The surface this binder covered was a patchwork of loops and short stretches of helix, rich in threonine and serine and dotted with histidines and charged side chains. It belongs to a tautomerase cis-CaaD-like domain-containing protein from Venturia inaequalis. All structures and binding outcomes here were computed, not measured.

The target sequence: MPLYTITHTTPLSSTKKDKLAAALTTLHSTKFTTPKLFVNIRFVNAEHSRVETYVAGKSMQGRENNYLEAHVRDGAGRGREVFDELAGEVAGVWEDVTHTTNLRIFIYADIKSAHEYGLALPEAGQDRAWLRENLSAIEQKAEEGDEVMRDLVAEIGERGLLG

The starting design, a 78-residue minibinder: PPYFNLSPAGLAEYEREQDRRNELRDRIIDLIYAALKRAGPDNGITQAQIVAIIEEVMRILRQMSDDELEALLRRLLA

The predicted pose of the binder on its target:
């Protein structure tokens, strides 16, 4: 259940946003063996919002400045080295898609609790057990036409998330 | 005009126009980046230099009109 927020002055087309979101979702879900359903990505256009940024006490007005803030779960053996690696991988995704390196990345290992789709979500490292415990409810919602639950059922099969 | 004063239909049109312009810029940037990557190894151009060039290209493209962007894209695809 990470929440990535990208606050950007770099213009991003819908195509670039789709590429960034897909690549970050794949990166995070693969690295932590997490359902893609749990990965949330938000884009905020800083030029269309009232965001004013200062670095080293100086205004960034008129300068390219982009931020990525990732709120993630802590635990399950995740330490400083794991998050340093994640930050570097995120920087790589940004460079691959935008062809620039102007991104400041902050990772917060601070998600204590999450709730989505009428379900309390698991602690770090408990995703497989959570999927097993909720599988019947997930499958029932998918059969009832819930498109997100259909996607999750397909993902479980494709990635072997139940083990 | 400020986007917060637009009707829902006006806001949707504004967003489509901005997205179209960003698509033009992205296509131009991708073409220039690909050209720099093809040329770079043989000419000693580093990745850091390519990134710096792309950042300047982005700055230039922000100043261009839709017509100028379309003309540039056509020239790059020719």
């Amino acid at each position: 259940m990470p929440l990535y927020t990208i606050t950007h002055t770099t213009p991003l087309s819908s195509t670039k946003k789709d590429k960034l979101a897909a690549a970050l979702t794949t990166l995070h879900s693969t690295k932590f063996t997490t359902p893609k359903l749990f990965v949330n990505i938000r884009f905020v256009n800083a030029e269309h919002s009232r965001v004013e940024t200062y670095v080293a006490g100086k205004s960034m007005q008129g300068r390219e400045n982009n931020y990525l803030e990732a709120h993630v779960r802590d635990g399950a053996g995740r330490g400083r080295e794991v998050f340093d690696e994640l930050a570097g991988e995120v920087a790589g995704v940004w460079e691959d898609v935008t062809h620039t390196t102007n991104l400041r990345i902050f990772i917060y290992a601070d998600i204590k609790s999450a709730h989505e789709y009428g379900l309390a979500l698991p602690e770090a490292g408990q995703d497989r057990a959570w999927l097993r415990e909720n599988l019947s409810a997930i499958e029932q919602k998918a059969e009832e036409g819930d498109e997100v639950m259909r996607d999750l059922v397909a993902e479980i099969g494709e990635r072997g998330l139940l083990g | 005009p400020p986007y917060f004063n637009l009707s829902p239909a006006g806001l949707a049109e504004y967003e489509r126009e901005q997205d179209r312009r960003n698509e033009l810029r992205d296509r131009i940037i991708d073409l220039i980046y690909a050209a720099l990557k093809r040329a770079g190894p043989d000419n000693g151009i580093t990745q850091a230099q390519i990134v710096a060039i792309i950042e300047e290209v982005m700055r230039i493209l922000r100043q261009m009109s839709d017509d100028e962007l379309e003309a540039l894209l056509r020239r790059l695809l020719a």

The binder's first helix ran along target residues P11 to K16, its second lay against target H99 to T101, and its N-terminal loop reached target H48. Each variant was made by substituting binder residues in the best design so far.

My read on V51P/E70D was a probable gain in affinity, and both substitutions were carried forward. In the second helix, proline packed against target T100 and T101, as valine had. Nearby, binder I54 picked up target T100 and binder E55 picked up target N102, although binder Q47 and R62 lost hydrogen bonds. Position 70, in the third helix, made no lasting contact. Closer packing may have helped, but the pair's effects were not separated.

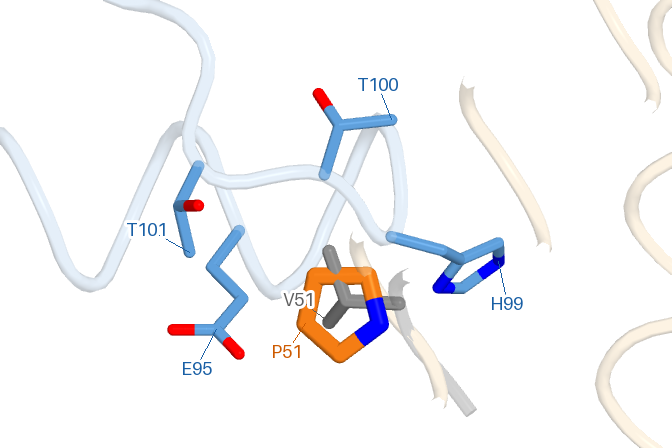
V51P beside target E95, H99, T100 and T101, with the old side chain in gray, the new in orange and target residues in blue. Only one of the repeated predictions is pictured each time, with dashes for its possible hydrogen bonds; the text counts only contacts that most of the models share.

For P51V/E55G versus the best design so far, the predicted advantage lay heavily with the existing design. Valine still met target T100 and T101. Binder E55 had rested against target T100 and N102, whereas glycine only grazed T100, and binder I54 lost that threonine too. Glycine offers no side chain and tends to destabilize helices, which plausibly added to any cost of removing the proline.

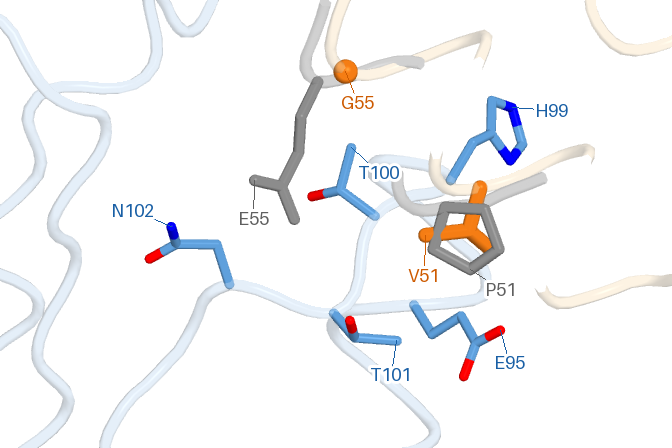
P51V/E55G with target E95 and H99 to N102.

The M58Q variant showed improved predicted binding and was kept. In the second helix, methionine had packed against target T10 and T100, while glutamine only brushed target P11 and E64. Elsewhere, binder D26 gained a salt bridge to target K16. A polar amide may suit these polar surroundings better, though its sparse contacts hardly explained the gain.

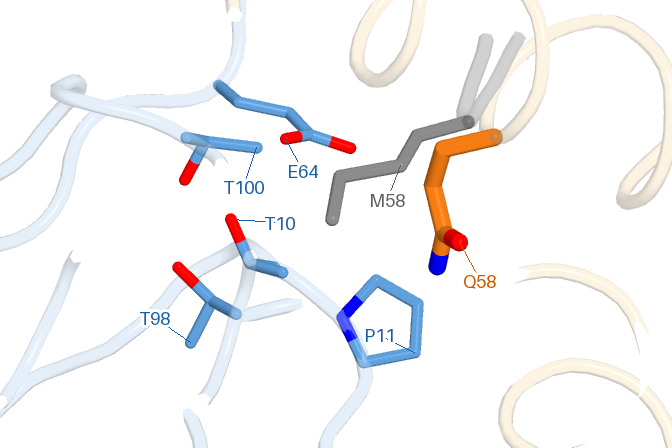
M58Q among target T10, P11, E64, T98 and T100.

With R25Q/D26T in the first helix, the binder's hold was predicted to loosen sharply. Glutamine packed more closely on target P11 than arginine had. However, threonine lost the aspartate's hydrogen bonds to target S13 and its salt bridge to target K16. Binder D19 and E23 also shed hydrogen bonds to target S14 and T15, suggesting that the disruption spread along the helix.

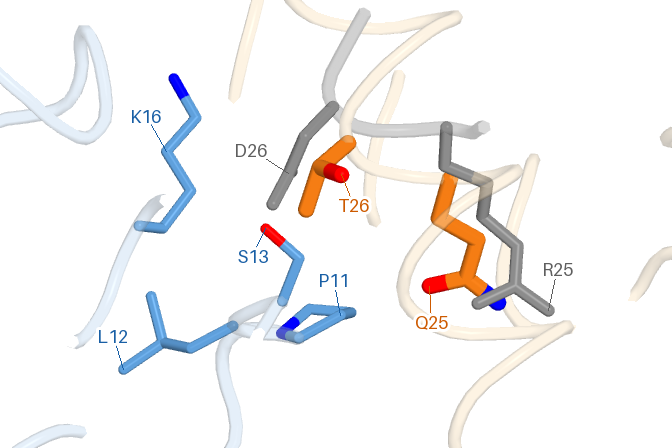
R25Q/D26T facing target P11, L12, S13 and K16.

I read F4H/Q18E/Q63A as a likely gain in affinity, and all three substitutions stayed. None of the old residues had held a stable contact. Now H4, in the binder's N-terminal loop, packed against and hydrogen-bonded to target H48 and R50, while E18, in its first helix, hydrogen-bonded to H48. Binder A63 stayed off the interface. Histidine offers both a flat ring and hydrogen-bonding nitrogens, which may explain why it engaged where phenylalanine had not.

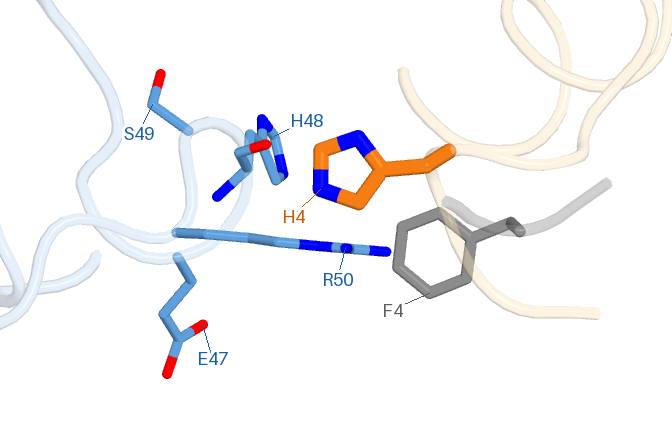
F4H next to target E47, H48, S49 and R50.

R25M against the best design so far was roughly a tie in predicted binding, so arginine remained. Methionine packed on target P11, which arginine had only skimmed. That extra hydrophobic contact apparently added little.

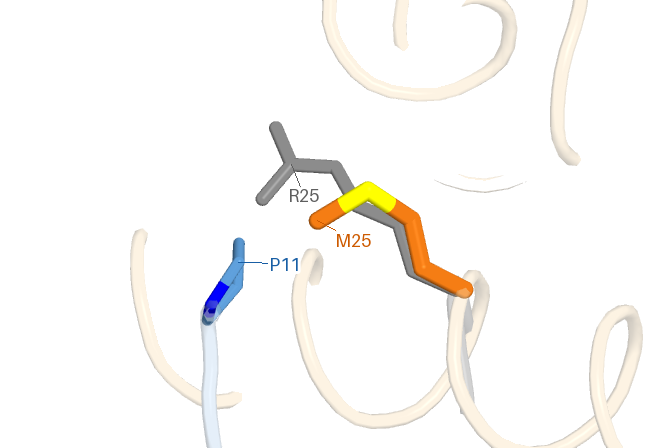
R25M and target P11.

The D26A/P51I/A63Q variant showed greatly reduced predicted binding. It could not be placed on the target with confidence, so its contacts were unknown. The substitutions removed the carboxylate that had bonded to target S13, replaced the proline beside target T100 and T101, and restored an off-interface glutamine. This variant alone could not apportion the loss.

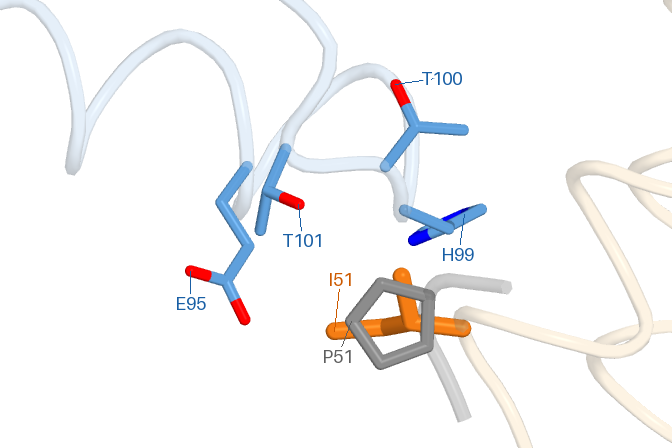
P51I with target E95, H99, T100 and T101.

Given P51N, the binder's grip was expected to loosen. Asparagine made a hydrogen bond to target E95 and still touched target T101, but gave up T100. A compact nonpolar ring against both threonines seemed worth more than the new polar bond.

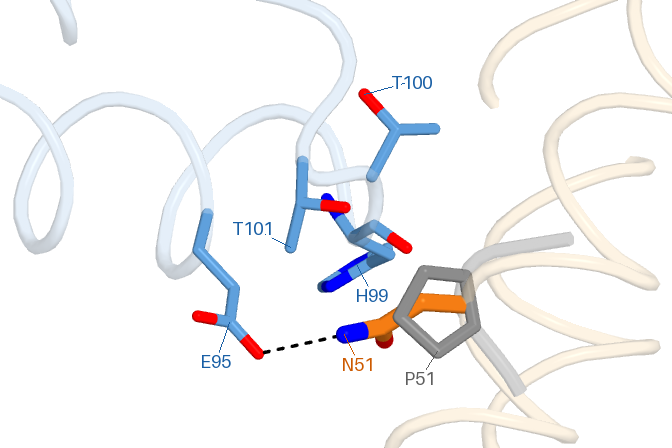
P51N near target E95, H99, T100 and T101.

My read on E18A was a probable loss in affinity. Alanine could not make glutamate's hydrogen bond to target H48. Binder Y3 also came away from H48, and binder H4 from target R50. The glutamate therefore appeared to help seat the N-terminal loop as well as making its own bond.

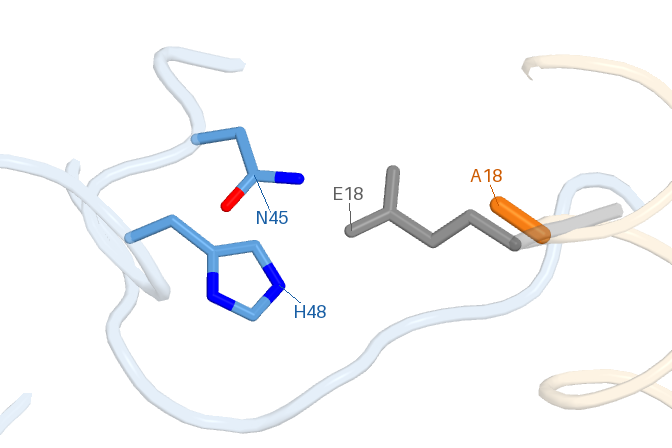
E18A opposite target N45 and H48.

Between E23Q/I50N and the best design so far, the computed edge went to the existing design. In the first helix, glutamate had bonded to both the backbone and side chain of target T15. Glutamine bonded to target S14 and T15 but missed that backbone, and binder D26 lost its bond to the backbone of target S13. Position 50 only grazed target H99 either way. Weaker backbone bonding could be responsible, as could a polar residue unsettling the second helix.

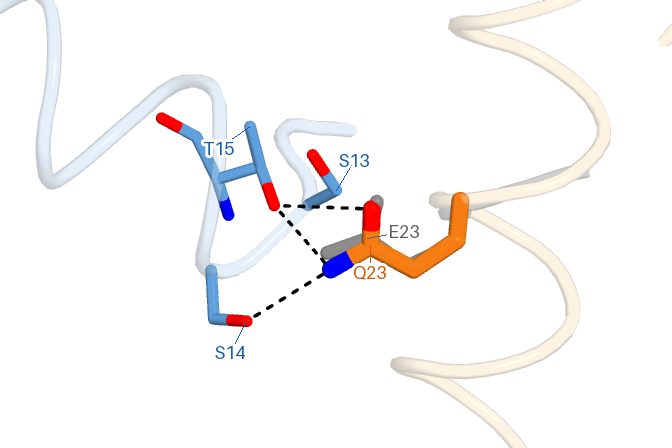
E23Q alongside target S13, S14 and T15.

The E18N/R62E variant showed weaker modelled binding. The shorter asparagine lost the bond to target H48. In the second helix, R62 had formed a salt bridge with target E47 and a hydrogen bond to the backbone of target T9. Glutamate kept only the packing on target P11 and brought negative charge close to target E64. Both substitutions plausibly hurt.

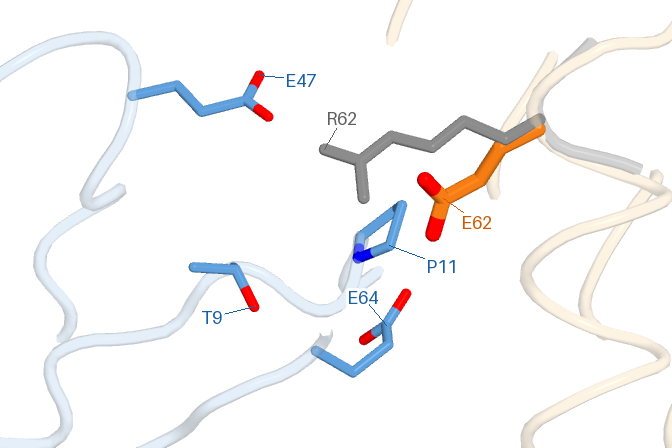
R62E among target T9, P11, E47 and E64.

Provided Y3H/N22H was present, the binder's hold was predicted to slacken greatly. Histidine at loop position 3 lost tyrosine's packing on target H48, and binder H4 let go of target R50. At position 22 in the first helix, histidine still lay against target P11, L12 and S13 but lacked asparagine's hydrogen bond to the L12 backbone. Either disruption could have mattered.

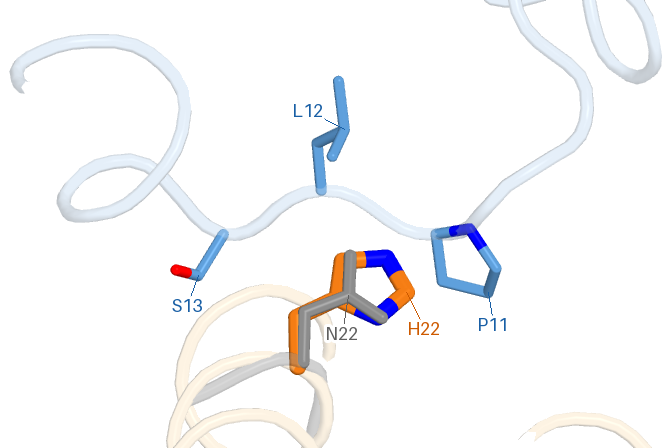
N22H against target P11, L12 and S13.

I read D26A as a probable large loss in affinity. Alanine still touched target K16 but could not hydrogen-bond to the backbone or hydroxyl of target S13, and binder N22 lost its bond to target L12. As a lone substitution, this pointed to the aspartate as an anchor, and it may account for much of the loss in the earlier variant containing D26A.

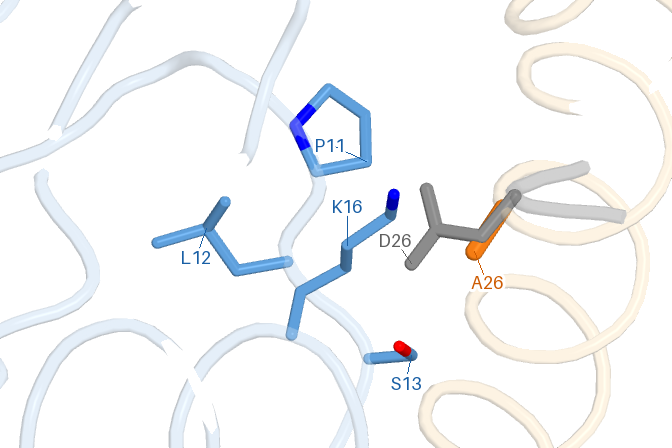
D26A facing target P11, L12, S13 and K16.

For N22D/D26S versus the best design so far, predicted binding favored the existing design. Serine hydrogen-bonded to target S13 and K16 but missed the S13 backbone. Aspartate at 22 left target L12 and S13 and bonded to target N45, while binder Y3 and H4 lost contacts around target H48 and R50. Serine's hydroxyl may have partly replaced the carboxylate, since the drop was milder than with alanine.

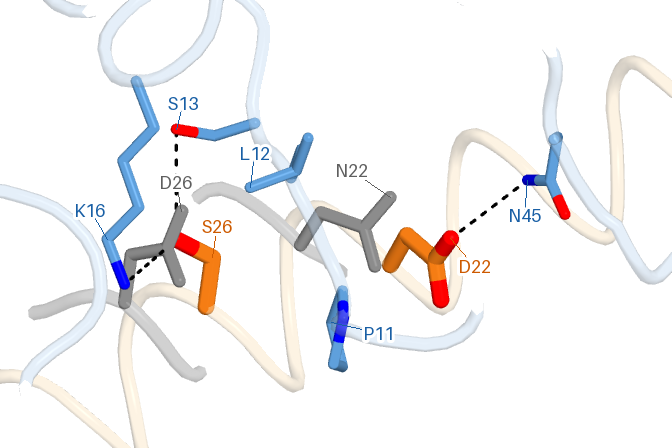
N22D/D26S with target P11, L12, S13, K16 and N45.

The L11K/R20A variant showed stronger predicted binding and became the best design so far. Neither first-helix position had a lasting target contact before or after, so contacts did not explain the result. An indirect effect on the helix was possible.

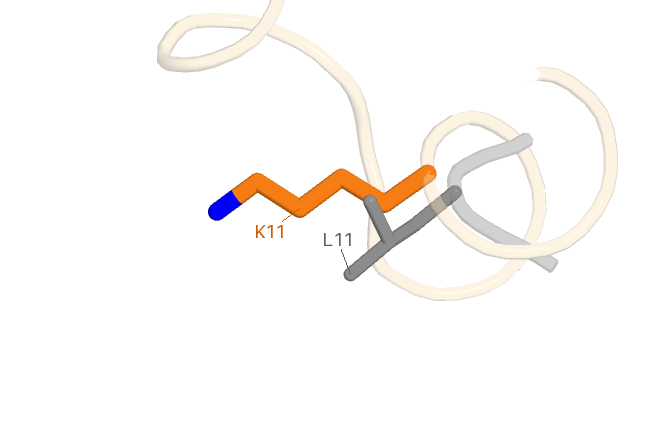
L11K, with no target residue near enough to draw.

With E18Y/D19L, the binder's grip was expected to weaken severely. Tyrosine traded glutamate's bond to target H48 for packing on H48 and N45 and a bond to N45. Leucine lost aspartate's hydrogen bonds to the backbone and side chain of target S14 and found no replacement. The aromatic packing apparently could not make up for the missing polar bonds.

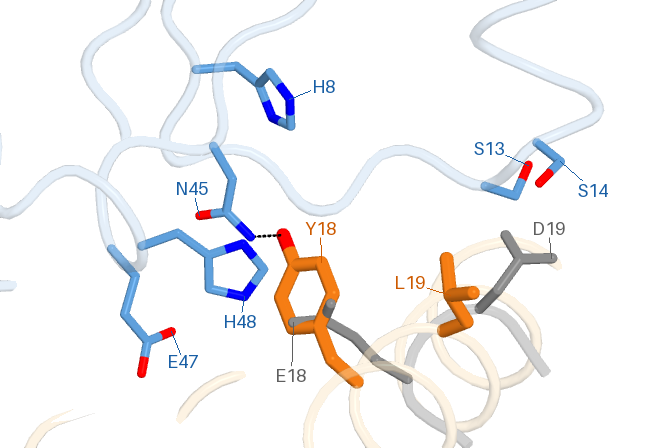
E18Y/D19L near target H8, S13, S14, N45, E47 and H48.

The best design overall was the L11K/R20A variant, which also carried F4H, Q18E, V51P, M58Q, Q63A and E70D. It was predicted to bind far better than the start, with a confidently modelled interface.

Its sequence: PPYHNLSPAGKAEYEREEDARNELRDRIIDLIYAALKRAGPDNGITQAQIPAIIEEVQRILRAMSDDELDALLRRLLA

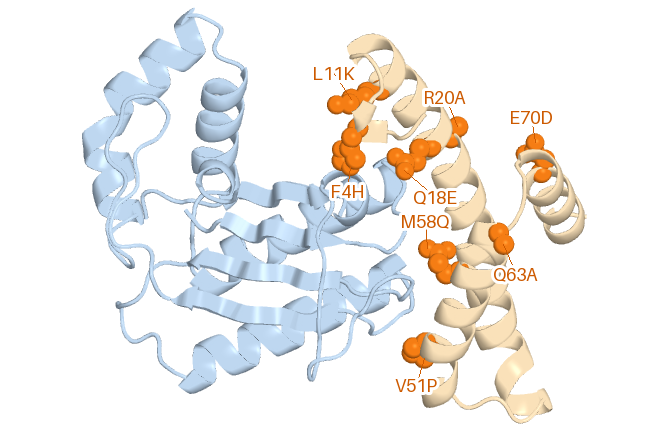
The final complex, with the target in pale blue, the binder in pale orange and side chains changed from the start as orange spheres.

The predictions favored, above all, a row of polar binder side chains along target L12 to K16: acids at 19, 23 and 26 and an amide at 22, bonding to the target's backbone and hydroxyls. D26 had the clearest support, since every variant replacing it fared worse. Around target H48 and R50, they favored binder Y3, H4 and E18, combining ring packing with hydrogen bonds.

On the second helix, the preferred design set P51, I54 and E55 against target H99 to N102. It also used the polar Q58, which ended up bonded to the backbone of target P11, and the positive R62 beside target E47. Binder D30 and Y33 contacted target K16 and H99 but were never varied.

The predictions argued against stripping polar groups from the first helix's binding face, putting asparagine at 51 or glycine at 55, and placing an acid at 62, though the last two were tested only alongside other substitutions. New contacts were not enough in themselves when they displaced these interactions.